# Editing a minibinder against a Tol-pal thioesterase

The target is the Tol-pal system-associated acyl-CoA thioesterase from Pseudomonadota.

Target sequence: MTEYRLPLRVYIEDTDAGGIVYYVNYLKYFERARTELIRALGIDKTAVMDDGSVFVVTSASIDYEAPARLDDQLEAIATVVRSGAAMIEFDQAVMRADEVLARGTVKVALTNGATGRPKRMPKTLRERLTGQR

Starting binder: MTLLEILEELAKEFGNDFSKALSNFPNYMETPDGIAYLVGTLSKNNYDIFVYQDKNGDYILEYVTSEDIDEEEAKELKKILKKLKKLLKKLKKQ

Structure prediction before any mutation:
């Protein structure tokens, strides 16, 4: 299974007054991990691809299991569970060592950035997502 | 019958994965008449179906196939799209 583990540190900007990461920031950590997974597969421009294609989130679910705190060393994880014609499904987690802090599922679709219409993923990208070359 | 029930029944029948617009992320596409919002998906290995709804409540189907889609999968896709179109028309009218 294709997976990326992104090491990160919790900075003050991610936390509330009590030093705990705001829940919305776990989704940002998930997004960074997905971005780096795609980059590692050879796509240098992941936000807006060279042909104007954009990956957009079509659904996300997340469960918060334990808080992350200021200065924690974490890993944000993205694992490809399914790769279809236009959609990718990721299982994602945020870990502190062996402790799961958050886990969820995120589905994304490749779209035309100008029109929002879904479009076919290049075959080479699909093959790399499934661990084919 | 609701959109969720339609998606669930088709997913059961054909072995698809599905989502309803229970997500909080707005996704849309441009149409000649304005914007249509994504309200659900049905997915399998070699095709994805996207269900949009415009401001008038009309449903719009988009689909994407992979290059690897075979004849059996293409026939299945046509069957799902036909059933889905009929059910969505009924849903709009109720």
């Amino acid at each position: 299974m294709t997976e990326y583990r992104l090491p990160l540190r919790v900075y003050i900007e991610d936390t509330d007054a009590g030093g705990i990461v705001y829940y919305v920031n776990y989704l940002k950590y998930f997004e960074r991990a997905r971005t780096e997974l795609i980059r590692a597969l050879g796509i240098d421009k992941t936000a807006v691809m060279d042909d104007g294609s954009v990956f957009v989130v079509t659904s996300a679910s997340i469960d918060y299991e334990a808080p992350a705190r200021l200065d924690d060393q974490l890993e944000a994880i993205a694992t490809v569970v399914r790769s279809g014609a236009a959609m990718i499904e990721f299982d994602q987690a945020v870990m502190r060592a062996d402790e799961v802090l958050a886990r969820g599922t995120v589905k994304v679709a490749l779209t035309n950035g100008a029109t929002g219409r879904p479009k076919r993923m290049p075959k080479t990208l699909r093959e790399r997502l499934t661990g084919q070359r | 019958m609701t959109l969720l029930e339609i998606l669930e029944e088709l997913a059961k029948e054909f072995g698809n994965d599905f989502s309803k617009a229970l997500s909080n992320f707005p996704n849309y596409m441009e149409t000649p008449d304005g914007i249509a919002y994504l309200v659900g998906t049905l997915s399998k290995n070699n095709y994805d179906i996207f269900v949009y709804q415009d401001k008038n409540g009309d449903y719009i189907l988009e689909y994407v196939t992979s290059e690897d889609i075979d004849e059996e999968e293409a026939k299945e896709l046509k069957k799902i799209l036909k059933k889905l179109k009929k059910l969505l028309k009924k849903l709009k009218k109720q």

All structures and binding changes here are computed predictions, not measurements.

## Step 1: D68→A

Problem: Binder loop residue D68 forms salt bridges with target K123 and R126. Does D68→A make the predicted association less stable?

Solution: No, predicted stability is about the same, so the starting design remains the incumbent. Alanine only grazes target R126, but binder E67 now pairs with that arginine, perhaps compensating.

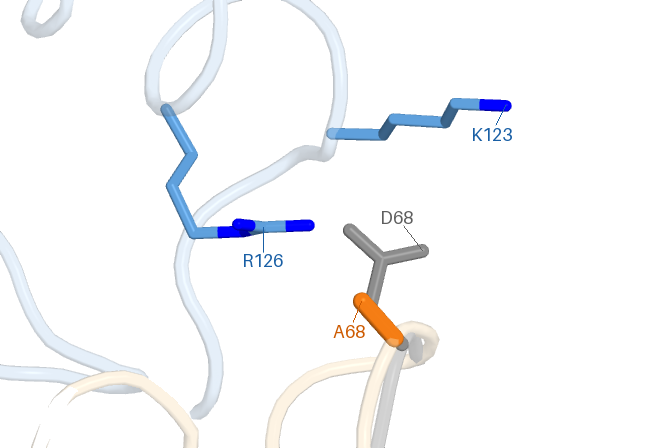
D68→A near target K123 and R126, with the old side chain gray, the new one orange and target residues blue. These views use one predicted model apiece and draw its polar contacts as dashes; the description keeps to bonds found in a majority of the models.

## Step 2: T41→V

Problem: T41, on binder strand 3, rests against target M87. Gain, loss or no change from T41→V?

Solution: A predicted gain, and the edit is kept. Valine still meets M87, and exchanging a hydroxyl for a methyl probably suits that nonpolar side chain. Binder S19 also gains contact with target K107, and binder L22 with target V57 and T58.

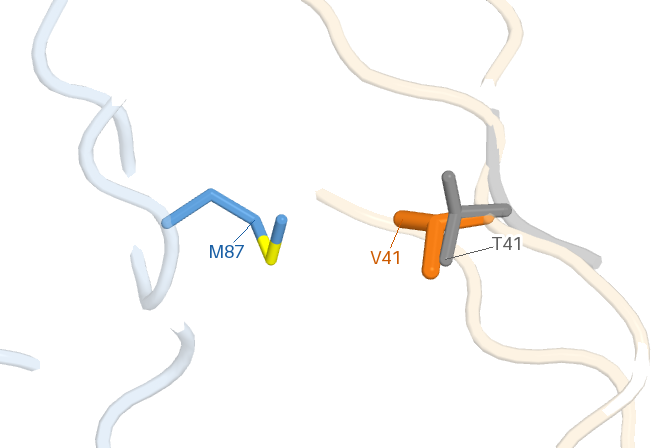
T41→V beside target M87.

## Step 3: L22→D/P26→G/T65→V

Problem: Binder loop residue L22 lies along target V57–S59, binder P26 has no lasting contact, and binder T65 hydrogen-bonds to target R120. Do these edits affect binding?

Solution: They seem to: predicted binding improves, giving a new incumbent. D22 keeps the backbone hydrogen bond to target T58, while binder F25 settles onto target V57–S59. Glycine's flexibility may help the loop adjust, though no edit is tested alone.

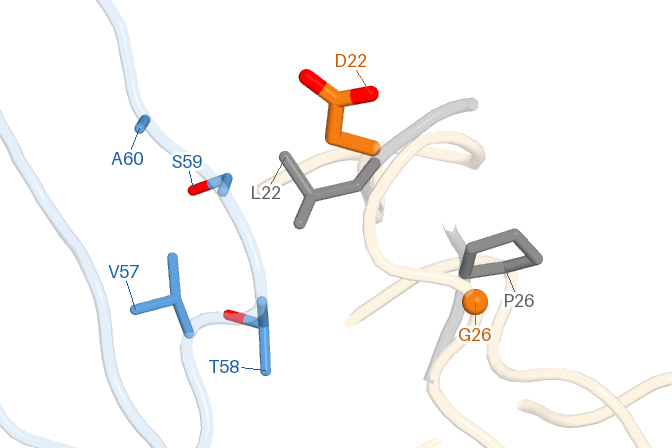
L22→D/P26→G near target V57–A60.

## Step 4: M29→Y/D48→M/Y52→V/V64→E

Problem: On the binder's strands, D48 hydrogen-bonds to the target's A85–M87 backbone, while M29, Y52 and V64 together cover target G116–R120. Do the replacements destabilize the complex?

Solution: Yes, predicted association is far less stable, and the incumbent stays. No reliable pose emerges, so the new contacts are unknown. Methionine's inability to replace aspartate's hydrogen bonds is one possible cause.

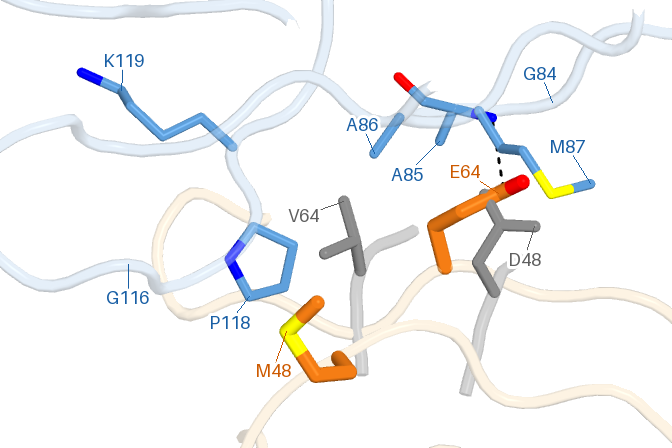
V64→E/D48→M near target G84–M87, P118 and K119.

## Step 5: D17→E/F25→Y/N27→A/E67→D

Problem: Binder D17 pairs with target R82 and K107. In the binder's loops, F25 covers target V57–A60, N27 hydrogen-bonds to target V57's backbone, and E67 touches target R120. Gain, loss or no change?

Solution: No appreciable change is predicted, and the edits are dropped. The bonds to K107 and V57 disappear, while D67 forms a salt bridge with R120, possibly offsetting them.

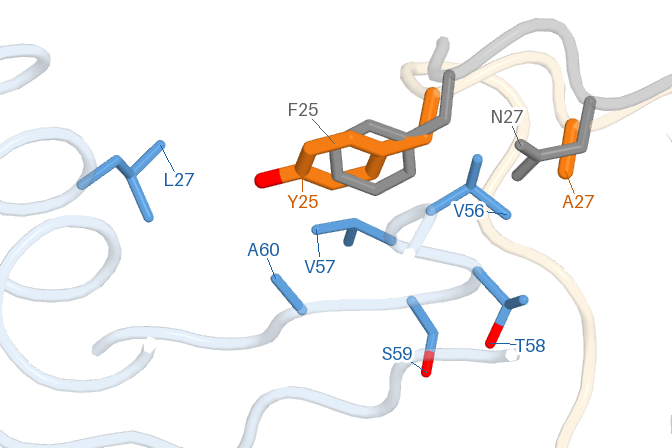
F25→Y/N27→A near target V56–A60.

## Step 6: L4→I

Problem: L4, in the binder's first helix, has no consistent target contact. Tell me whether L4→I affects binding.

Solution: It doesn't appear to in the prediction, so leucine stays. Isoleucine makes no lasting contact either, which probably explains the result.

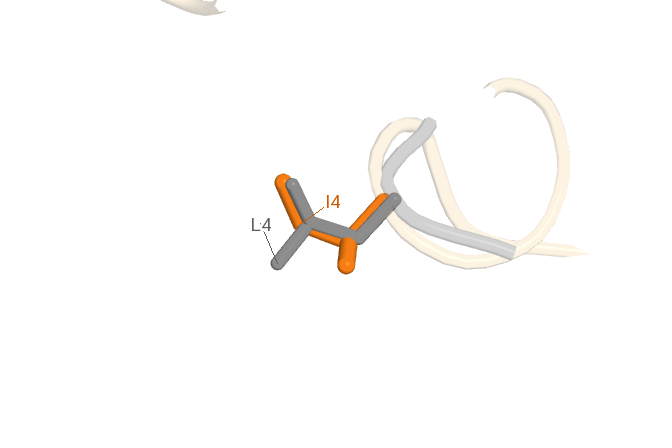
L4→I, with no target residue close enough to draw.

## Step 7: D22→Y/V64→Q/V65→Y/E67→Q

Problem: Binder D22 shares a backbone hydrogen bond with target T58. Binder V64, on strand 5, nestles among target A85, A86 and P118–R120, and binder V65 and E67 lie by R120. Do these edits make association less stable?

Solution: Yes, much less stable as modelled, so they are discarded. Y22 loses the backbone bond, and binder F25 leaves target V57 and T58. Q64 bonds to P118's backbone but loses A85. A displaced loop and a polar group in a largely nonpolar site may both contribute.

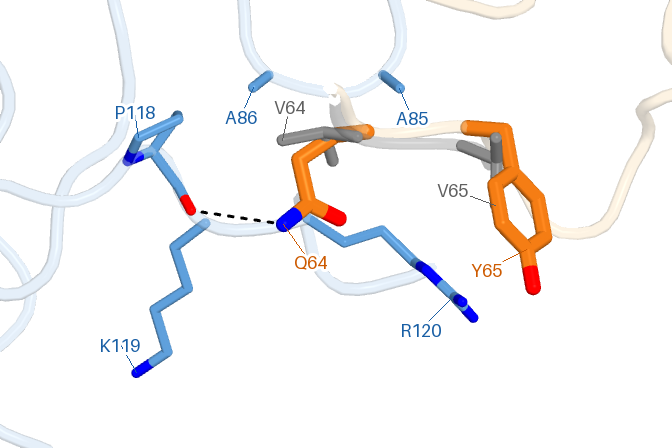
V64→Q/V65→Y near target A85, A86 and P118–R120.

## Step 8: I6→A/N16→A/D17→E/E67→D

Problem: Binder I6 and N16 lack lasting contacts, binder D17 pairs with target R82 and K107, and binder E67 touches target R120. Gain, loss or no change?

Solution: A predicted gain, and all four edits carry forward. E17 keeps the R82 salt bridge but not the K107 one, D67 pairs with R120, and binder D68 loses its bridges. These contacts leave the gain unexplained, since both acidic swaps also appear in the neutral step 5.

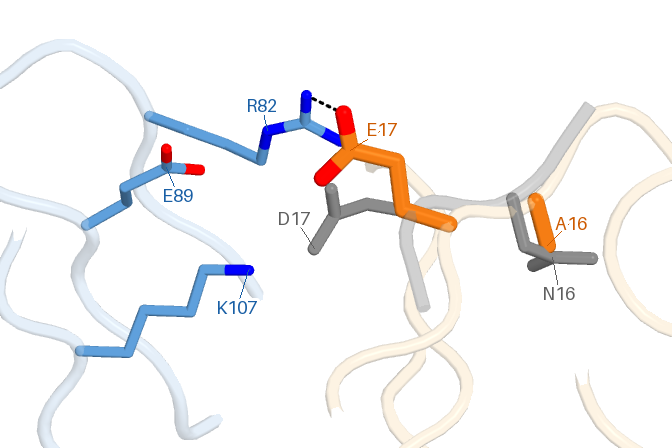
D17→E/N16→A near target R82, E89 and K107.

## Step 9: E17→W/Y28→K/F50→Y

Problem: Binder E17 pairs with target R82, binder Y28 skims target T115 and G116, and F50, on binder strand 4, contacts target A86, M87, A109 and P118. Is binding affected?

Solution: It seems so: predicted binding weakens, and the incumbent stands. W17 lies against R82 without a salt bridge, and Y50 loses A86 and M87. Its added hydroxyl may fit this hydrophobic patch poorly.

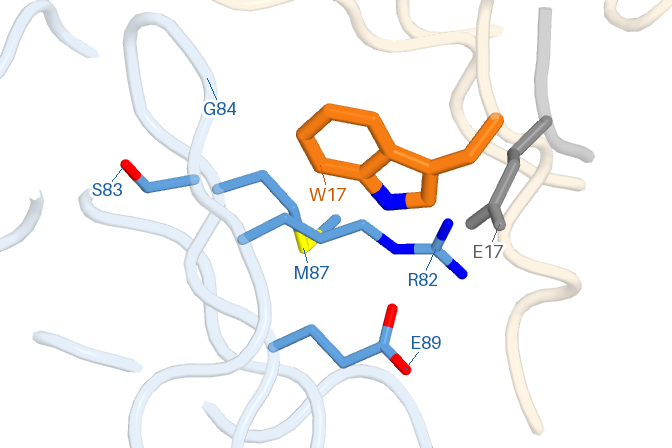
E17→W near target R82–G84, M87 and E89.

## Step 10: E17→D/M29→I/V41→T/N45→D

Problem: Binder E17, M29, V41 and N45 contact target R82, G116–R117, M87 and R126, respectively. Does this combination destabilize association?

Solution: Yes, predicted stability falls, and nothing is kept. The edited positions largely retain their partners, and D17 adds a bridge to target K107. Returning a hydroxyl to M87's side reverses step 2, making V41→T a plausible but unproven cause.

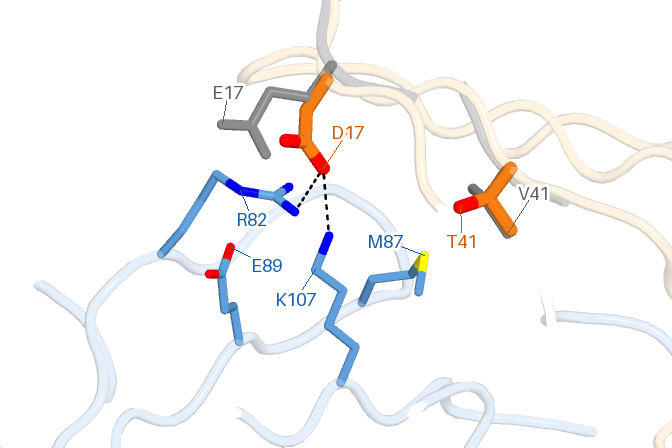
E17→D/V41→T near target R82, M87, E89 and K107.

## Step 11: E17→D/D22→E/E30→I/N45→D

Problem: Binder E17 pairs with target R82, while binder D22, E30 and N45 use their backbones to bond with target T58, T115 and R126. Gain, loss or no change?

Solution: Essentially no predicted change, so the incumbent remains. D17 pairs with target K107 instead. All three backbone bonds survive, probably because they depend little on these side chains.

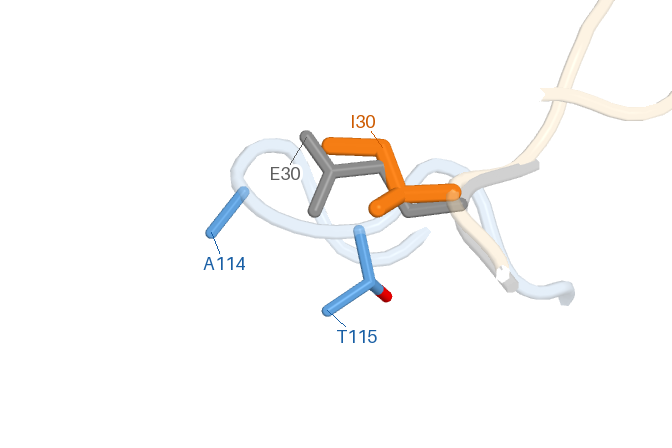
E30→I beside target A114 and T115.

## Step 12: N45→G

Problem: Binder loop residue N45 hydrogen-bonds to target R126 through both backbone and side chain. Tell me whether N45→G affects binding.

Solution: Apparently not: predicted binding is similar, and N45 stays. Glycine preserves the backbone bond, suggesting that the side-chain bond adds little.

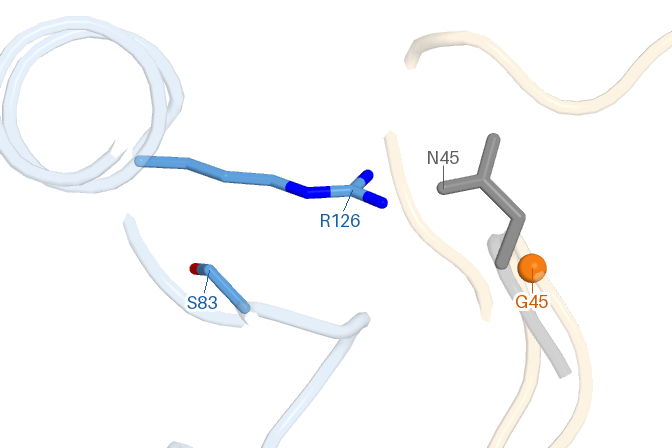
N45→G near target S83 and R126.

## Step 13: E17→Q

Problem: E17, on binder strand 1, pairs with target R82 but sits near the target's negative E89. Does E17→Q make association less stable?

Solution: No, computed stability is about the same, and E17 is retained. Glutamine still touches R82. Removing the charge eliminates both an attraction and a repulsion, which may cancel.

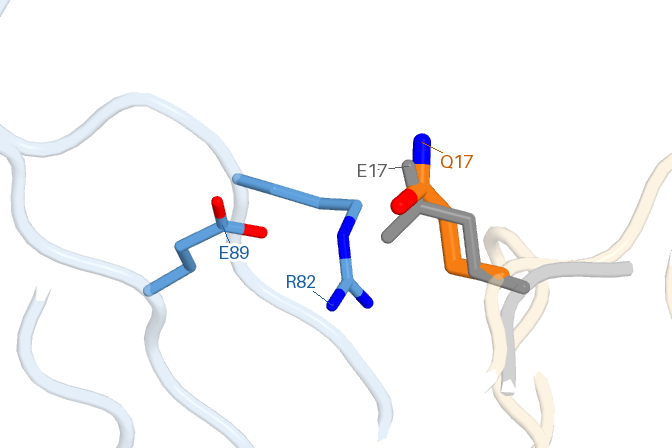
E17→Q near target R82 and E89.

## Step 14: S19→T/F25→W/D48→I

Problem: Binder S19 touches target K107, binder F25 spans target V57–A60, and binder D48 bonds to the target's A85–M87 backbone. Gain, loss or no change?

Solution: A large predicted loss, so the edits are rejected. T19 hydrogen-bonds to K107, but W25 loses T58 and S59, and I48 merely touches M87. As in step 4, losing aspartate's bonds may be costly, though neither step isolates it.

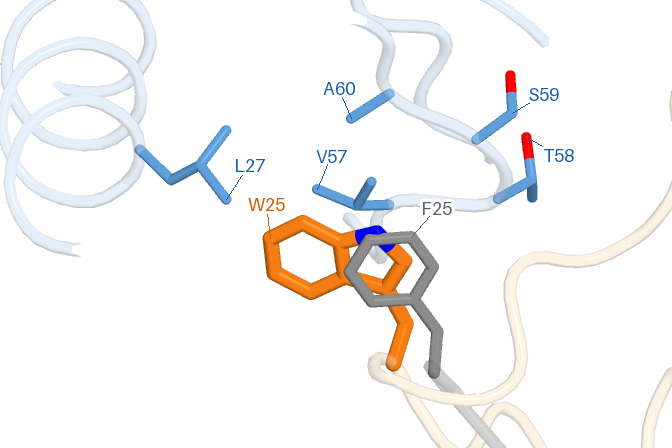
F25→W near target L27 and V57–A60.

## Step 15: S19→V/D22→Y/N27→L/M29→H

Problem: Binder S19 touches target K107, binder D22 and N27 bond to the target backbone at T58 and V57, and binder M29 covers target G116 and R117. Do the edits affect binding?

Solution: They seem to: predicted binding weakens greatly, and the incumbent holds. L27 shifts to target T111 and P118, and H29 hydrogen-bonds to R117. Both bonds to V57 and T58 vanish, suggesting that the binder loop slips, as in step 7.

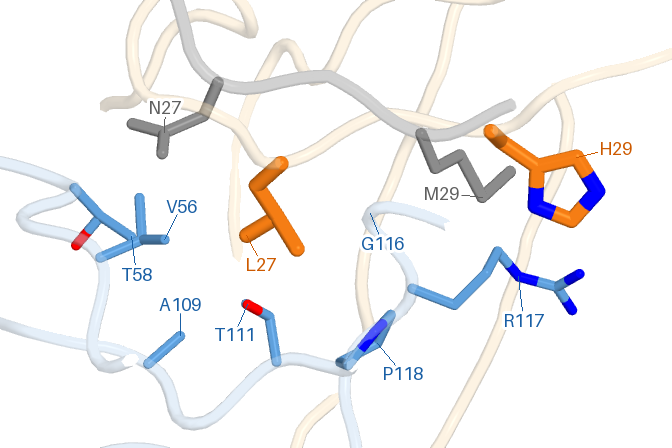
N27→L/M29→H near target T58, T111 and G116–P118.

## Step 16: E17→Q/D22→Q/Y52→F/V64→I

Problem: Binder E17 pairs with target R82, binder D22 bonds to target T58, binder Y52 grazes target P118, and binder V64 contacts target A85, A86 and P118–R120. Does association become less stable?

Solution: Yes, predicted stability drops, and the edits are set aside. Q17 hydrogen-bonds to target E89 and K107, F52 rests on P118, and I64 keeps valine's partners. Q22 reaches target A60 while binder F25 loses target V57–S59, so glutamine may be crowding out the ring.

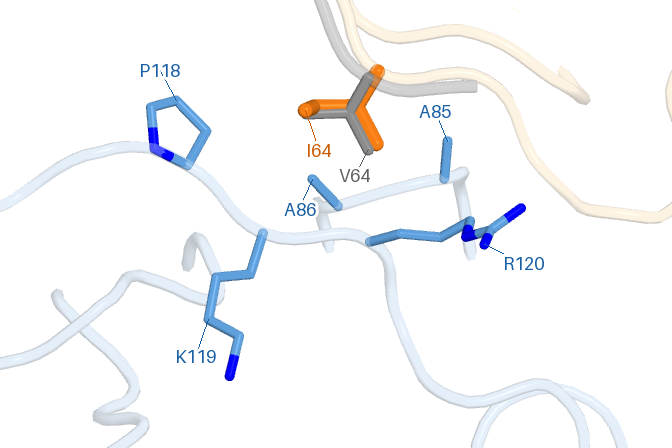
V64→I near target A85, A86 and P118–R120.

## What this target wants

The best design comes from step 8 and is predicted to bind far better than the start. It carries I6→A/N16→A/D17→E/L22→D/P26→G/T41→V/T65→V/E67→D.

Final binder: MTLLEALEELAKEFGAEFSKADSNFGNYMETPDGIAYLVGVLSKNNYDIFVYQDKNGDYILEYVVSDDIDEEEAKELKKILKKLKKLLKKLKKQ

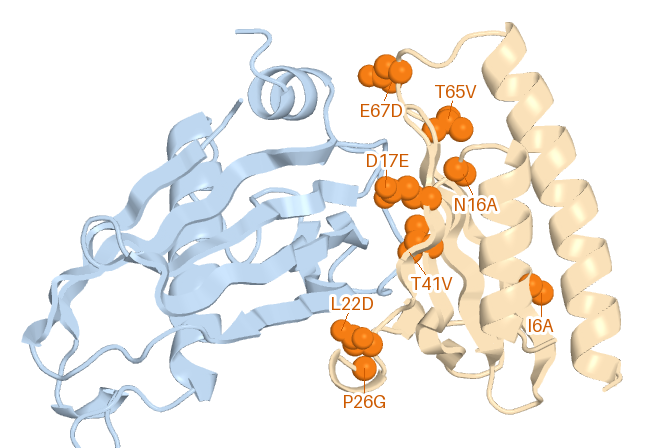
The final complex, with the target pale blue, the binder pale orange and changed side chains as orange spheres.

The predictions favor nonpolar binder residues V41, F50 and V64 against the target surface around A86, M87 and P118, with binder D48 bonding to the neighboring target backbone. Only valine at 41 has its benefit shown in isolation.

Along target V57–A60, they favor a binder loop with F25 lying across the strand and D22 and N27 supplying hydrogen bonds. Acidic binder residues E62 and D67 complement target R117 and R120, whereas the charge at binder position 17 and the side chains at 45 and 68 appear individually dispensable.

The predictions argue against tyrosine at binder position 22, hydrophobic replacements for D48 and polar replacements for V64. Each accompanies large predicted losses, although always alongside other edits.